Tuning an antibody against a Lactobacillaceae DNA-binding protein

The target is a DNA-binding protein from Lactobacillaceae: MAFDPNGSRMFNIQGLMEEMQTSREKVESLVSMPGCPEFYYPNQKRPVYPESEMLAFIKAKTTYKRPM

The starting antibody Fv, with heavy (HC) and light (LC) chains each numbered sequentially: VH: QVQLQQPGAELVRPGASVKLSCKASGYTFDYSFINWFKQRPDQGLEWIGRIFIVFGFTHYNQKFKDKAILTVDRSSSTAYMQLSSLTSEDSAVYYCTRREVFSPSGAALDYWGQGTSVTVSS VL: DVVMTQTPLSLPVSLGDQASISCRSSQTLDDDNGNYLLHWYLQKPGQSPKLLIYKVSNRASGVPDRFSGSGSGTDFTLKISRVEAEDLGVYFCSQNLYSTYTFGGGTKLEIK

Structure prediction before any mutation:
Amino acid sequence: MAFDPNGSRMFNIQGLMEEMQTSREKVESLVSMPGCPEFYYPNQKRPVYPESEMLAFIKAKTTYKRPM
Amino acid sequence: QVQLQQPGAELVRPGASVKLSCKASGYTFDYSFINWFKQRPDQGLEWIGRIFIVFGFTHYNQKFKDKAILTVDRSSSTAYMQLSSLTSEDSAVYYCTRREVFSPSGAALDYWGQGTSVTVSS
Amino acid sequence: DVVMTQTPLSLPVSLGDQASISCRSSQTLDDDNGNYLLHWYLQKPGQSPKLLIYKVSNRASGVPDRFSGSGSGTDFTLKISRVEAEDLGVYFCSQNLYSTYTFGGGTKLEIK
Repeated sequence: MAFDPNGSRMFNIQGLMEEMQTSREKVESLVSMPGCPEFYYPNQKRPVYPESEMLAFIKAKTTYKRPM
Repeated sequence: QVQLQQPGAELVRPGASVKLSCKASGYTFDYSFINWFKQRPDQGLEWIGRIFIVFGFTHYNQKFKDKAILTVDRSSSTAYMQLSSLTSEDSAVYYCTRREVFSPSGAALDYWGQGTSVTVSS
Repeated sequence: DVVMTQTPLSLPVSLGDQASISCRSSQTLDDDNGNYLLHWYLQKPGQSPKLLIYKVSNRASGVPDRFSGSGSGTDFTLKISRVEAEDLGVYFCSQNLYSTYTFGGGTKLEIK
């Protein structure tokens, strides 16, 4: 697990599975949704997912709306 | 401040069901997990299962899969555990605990309710 | 299931003594990221458990520095450098490898 200079953690899929305590399938479904933040280190094929941006993304996709 | 409020006691008859509540306050309920534990004086702590609130994802200890059902009411910030087909073996203190997703402590359980004492008597 | 074994079951001390509690797991608790998923909790009489130490050696918020944890693999230790009255109760180790939780049987820290 790596951290950026601002202290935000960077997760790979395994890291997200551990943080969300769920299956790889459910994590992969989440990160495949439109707008998921992805970061690629130079010369890396697989993205990592910044903690703060992932939390904001989850909130944006799951915001509870009060019933009318 | 973080608080998980549980009723203190429940007295129930064998064969009945009971639904235990865990009302959360002082943090954002949706982006957290509620885990449930059973504690008997001679058996220590047993993990029953958890629910990831915002997604409703449940995971159960296989031992409790036919005993416990975890649900949540997001609008009232309340998690529930229903225990069915009660026997004397279900007499215990039941705790709810929380952890937030993306916590520095990871999956460690940083806040616990005060527990509900369930007594199953004939 | 990962079995957690604590020793001793009862640890009588005088106030000011050092205390040491052992926790052993039936399998290694390392994740693939260099962490050991081993945590310590204190349950004071009449109270619910409270987190003391997470991931072997990290003190939870508000936990005094007289509490320290160490270990790796399957063998872990909690130390209290100078026992105070508020430290009395039952200590549990716990693991959450594979997204499940098991606890040790507990160690009761009590006055001689």

All structures and binding outcomes here are computer predictions, not measurements.

Round 1 tries HC R50K and HC F57L, and the modelled interaction gets much weaker. HC R50 lay against target Q21 and hydrogen-bonded to its backbone, while HC F57 rested on target K26. The variant has no reliable placement on the target. Lysine may be a poor substitute for arginine's broad, hydrogen-bonding tip, but either mutation could be responsible.

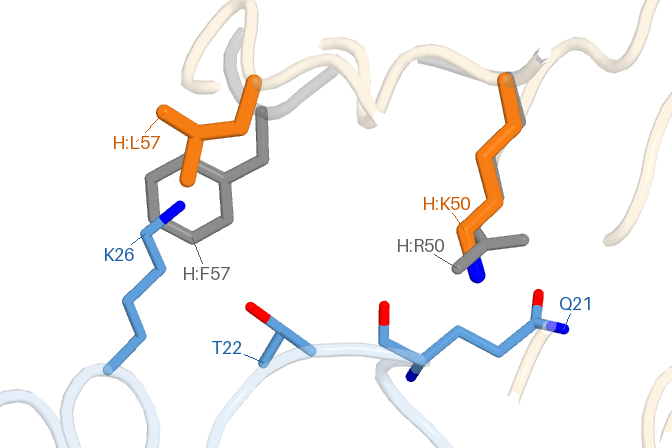
HC R50K and F57L overlaid on the earlier pose near target Q21, T22 and K26, with old side chains gray, new ones orange and target residues blue. Here and below, any dashes link polar atoms that lie close in one sampled model; the description keeps to bonds found in a majority of the models.

Round 2 pairs HC F52K with HC F102L. Again the modelled interaction weakens sharply, leaving no trustworthy pose. HC F52 covered target M20, and HC F102 nestled among target F11, L16, E19, E51, L55 and I58. Putting a charge beside methionine and shrinking a well-surrounded ring could both be costly.

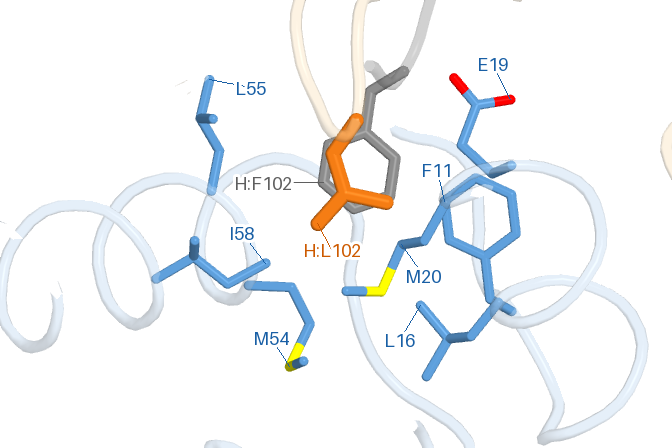
HC F102L among target F11, L16, E19, M20, M54, L55 and I58.

In round 3, HC V101L and LC N33Q make the modelled interaction much stronger. Valine only grazed target E19, M20 and L55, whereas the longer leucine settles against M20. The glutamine brushes target M1, N12, G15 and E18, where asparagine brushed only E18. Better hydrophobic packing is a plausible explanation, though neither mutation is tested alone. The gain comes even as HC R99 loses its salt bridge to target E19 and LC D32 ends up near the like-charged target E18. This becomes the best design so far.

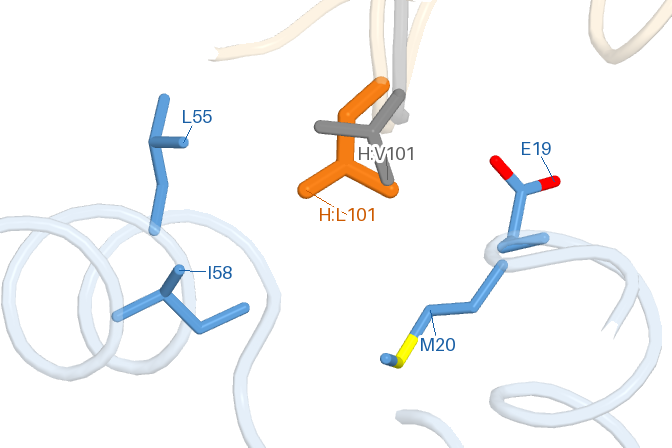
HC V101L beside target E19, M20, L55 and I58.

Round 4 introduces HC P104Q and LC S99A, with a much weaker modelled interaction as the result. The proline had no consistent target contact, and glutamine merely skims target R9 and E51. Alanine touches target Q21 as serine did, and the HC R99 salt bridge returns. These contacts don't explain the loss; perhaps proline holds the HC CDR3 loop in shape.

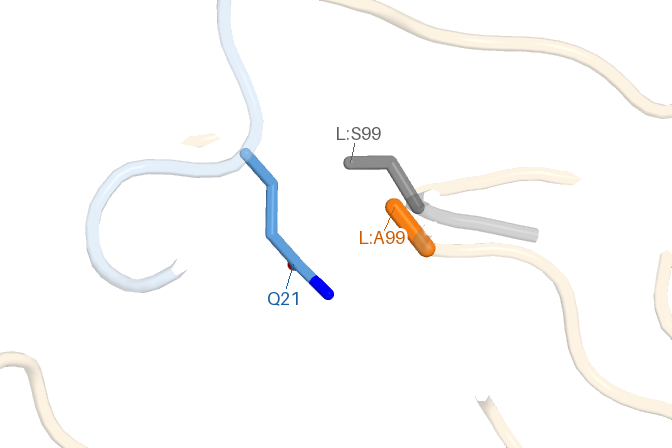
LC S99A next to target Q21.

With HC F52M and HC F55S in round 5, the modelled interaction becomes far weaker. The two CDR2 rings lay on target M20 and on target I58 and T62, respectively, and without them no dependable pose emerges. Methionine stays greasy but lacks a flat face, and serine is small and polar, so lost packing is a likely cause.

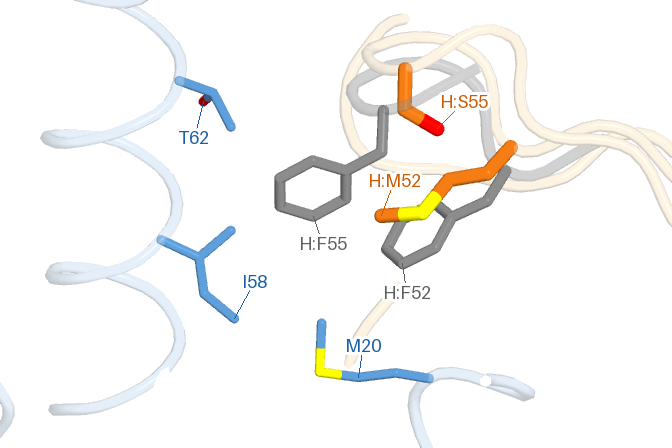
HC F52M and F55S near target M20, I58 and T62.

Round 6 combines HC F57Q with LC D31N and leaves the modelled interaction about the same. Glutamine trades the ring's contact with target K26 for a hydrogen bond to target T22. Asparagine removes a negative charge near target E18 and hydrogen-bonds to it instead. Both positions appear to tolerate neutral polar groups, at least together, but neither mutation is kept.

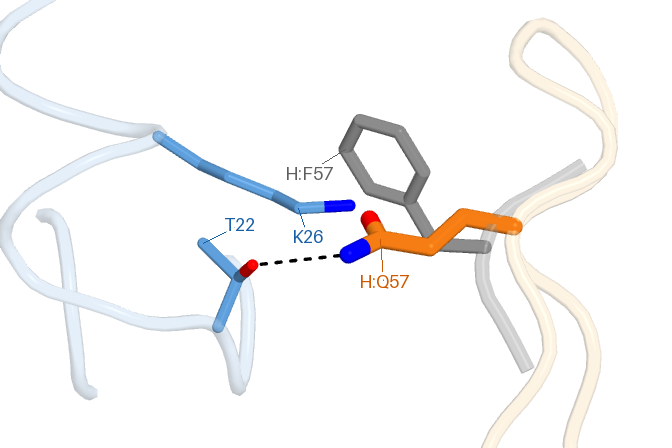
HC F57Q with target T22 and K26.

Round 7 brings HC F33V and LC D32P, and the modelled interaction is far weaker, with no convincing pose. HC F33 sat on target M20, while LC D32 touched target Q14 near E18. Valine may be too short to reach the methionine, and proline could distort the LC CDR1 loop.

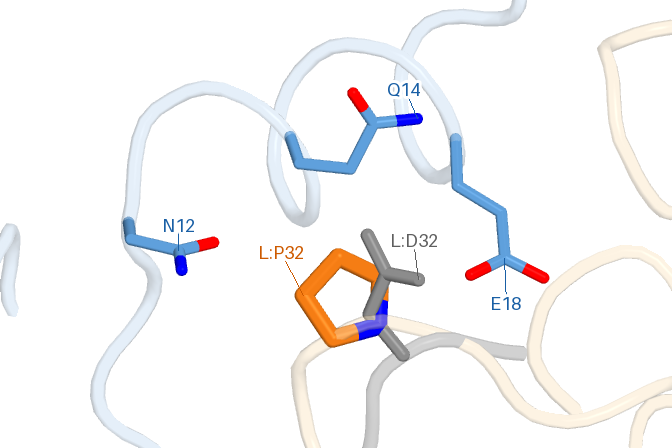
LC D32P near target N12, Q14 and E18.

In round 8, LC Q33K and LC S99N leave the modelled interaction essentially unchanged. Lysine turns glutamine's glancing contacts into packing on target M1 and a salt bridge with target E18. Asparagine keeps serine's contact with target Q21. The new charge pair may gain little over contact with water, and the round 3 design stays.

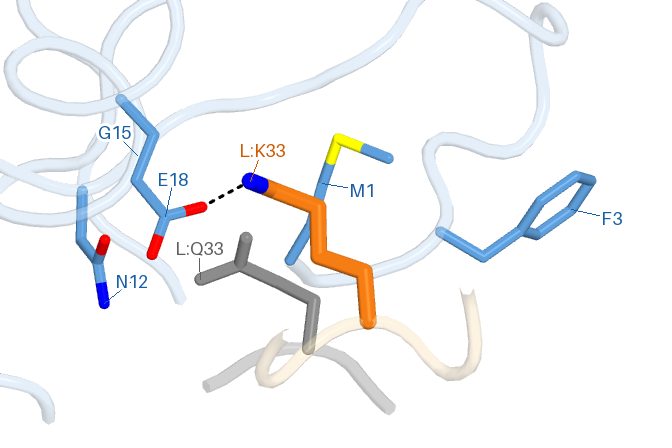
LC Q33K with target M1, F3, N12, G15 and E18.

Round 9 tests HC F33Y and HC F102D. The modelled interaction weakens greatly, and the antibody's position becomes uncertain. Tyrosine adds a hydroxyl to the ring that lay on target M20. Aspartate replaces a ring in a largely hydrophobic pocket bordered by target E19 and E51, where a negative charge would probably face both burial and repulsion.

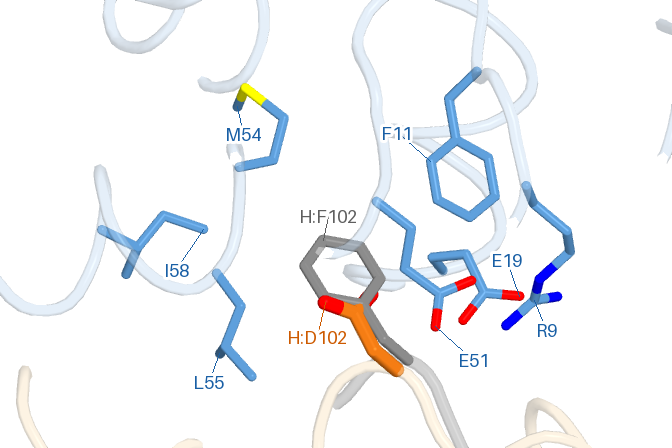
HC F102D overlaid on the earlier pose, among target R9, F11, E19, E51, M54, L55 and I58.

HC R99Y and LC S99D follow in round 10, giving a much weaker modelled interaction. Arginine hydrogen-bonded to target Q21 and the backbone of target E19; tyrosine hardly reaches either. Aspartate loosens the serine's contact with Q21. HC R50 gains a hydrogen bond to Q21, but LC Y101 loses one. The polar network around this target glutamine seems hard to rebuild.

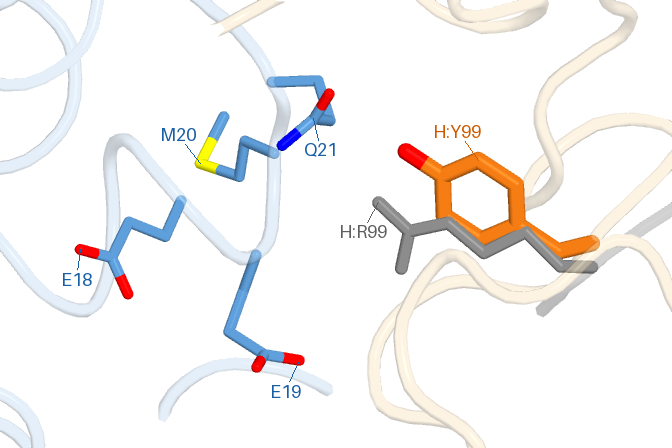
HC R99Y beside target E18, E19, M20 and Q21.

Round 11 makes HC F33L and HC F102T, and the modelled interaction drops to a far weaker level. Leucine only grazes target M20, and HC L101 loses its hold there too. Threonine still touches target E51 and L55, and its backbone hydrogen-bonds to target E19 instead of R9, but the ring's packing on target F11, L16, E19, M54 and I58 disappears. Both sites seem to need more bulk.

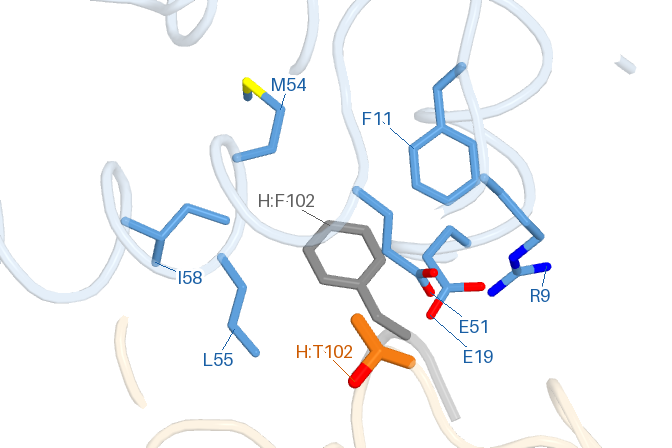
HC F102T among target R9, F11, E19, E51, M54, L55 and I58.

Round 12, with HC F33Q and HC F55Y, also weakens the modelled interaction considerably. Glutamine hydrogen-bonds to the backbone of target M20 in place of packing on it. Tyrosine leaves target I58 and T62 for target L30. HC Y31 and HC L101 lose their packing on target I58 and M20, respectively, suggesting that one hydrogen bond cannot repay a disturbed hydrophobic surface.

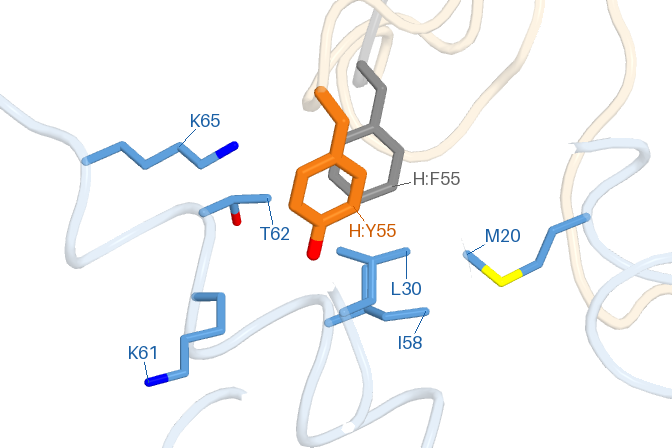
HC F55Y with target M20, L30, I58, K61, T62 and K65.

In round 13, LC D32S and LC N96H make the modelled interaction stronger. Aspartate held a negative charge near target E18; serine removes it and hydrogen-bonds to E18 through both backbone and side chain. Histidine, like asparagine, only brushes target Q21. LC D31 and LC Q33 now rest on target E18 and G15, and HC R99 regains its salt bridge, though HC F102 loses its backbone bond to target R9. Exchanging repulsion for hydrogen bonds plausibly helps, although the histidine may contribute. Both mutations join the best design so far.

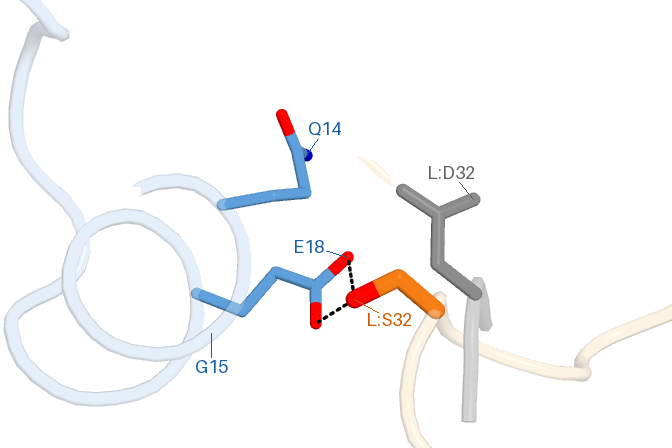
LC D32S near target Q14, G15 and E18.

Round 14 tries HC R50D and LC S32A, which leave the modelled interaction much weaker. Aspartate keeps arginine's contact with target Q21 and adds a hydrogen bond, as does HC H59, but HC R99 loses its own. Alanine, lacking a hydroxyl, gives up both bonds to target E18, and HC L101 slips off target M20. These losses presumably outweigh the new bonds.

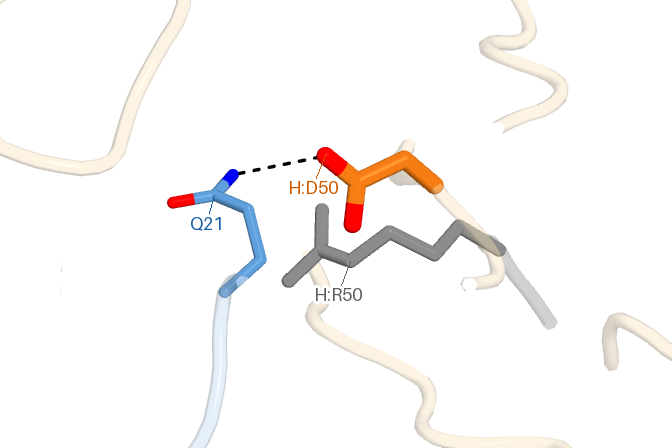
HC R50D next to target Q21.

With HC T28D and HC S105V in round 15, the modelled interaction holds about steady. Neither original residue made lasting target contact. Valine still makes none, while aspartate forms a salt bridge with target K59. As in round 8, an added charge pair brings no clear benefit, and the mutations are left out.

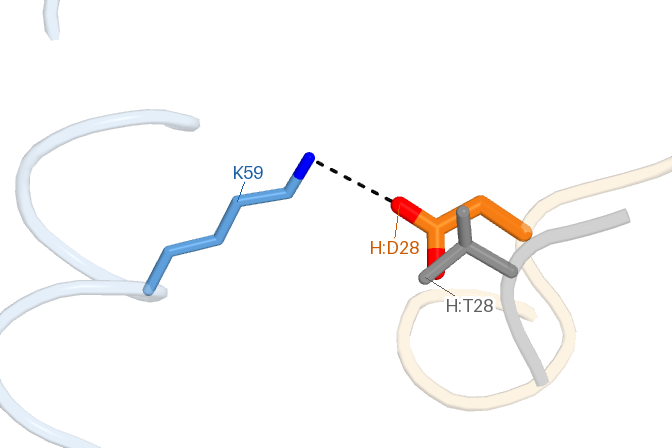
HC T28D beside target K59.

The best design overall comes from round 13. It carries HC V101L with LC N33Q, D32S and N96H, and its modelled interaction is much stronger than at the start, with a confidently predicted interface.

Its sequence is: VH: QVQLQQPGAELVRPGASVKLSCKASGYTFDYSFINWFKQRPDQGLEWIGRIFIVFGFTHYNQKFKDKAILTVDRSSSTAYMQLSSLTSEDSAVYYCTRRELFSPSGAALDYWGQGTSVTVSS VL: DVVMTQTPLSLPVSLGDQASISCRSSQTLDDSQGNYLLHWYLQKPGQSPKLLIYKVSNRASGVPDRFSGSGSGTDFTLKISRVEAEDLGVYFCSQHLYSTYTFGGGTKLEIK

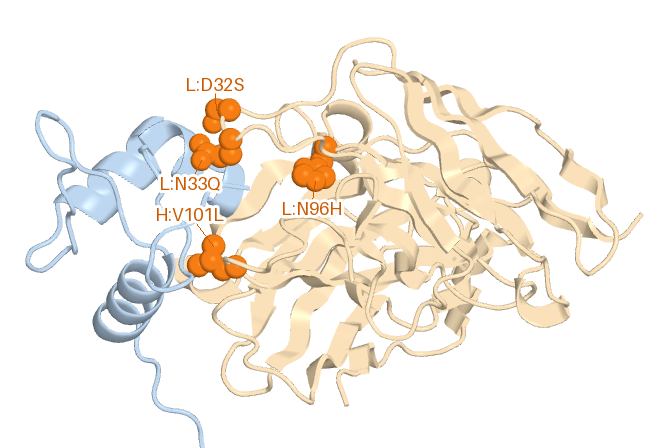
The final complex, with the target pale blue, the antibody pale orange and side chains that differ from the start as orange spheres.

So what does this target want? The predictions favor large hydrophobic side chains against its helices: phenylalanine at HC 102 in the pocket around target F11, L16, M54 and L55, HC F33, F52 and L101 on target M20, and HC Y31 and F55 by target I58 and T62. Around target E19 and Q21, they favor keeping HC R50, HC R99 and LC Y101. Beside target E18, they favor a small, neutral hydrogen-bond donor such as LC S32.

Because mutations came in pairs, these preferences are inferences. Still, the predictions argue against shrinking the core rings or making them polar, even with tyrosine, against replacing either arginine, and against counting on extra salt bridges at the rim for a stronger interaction.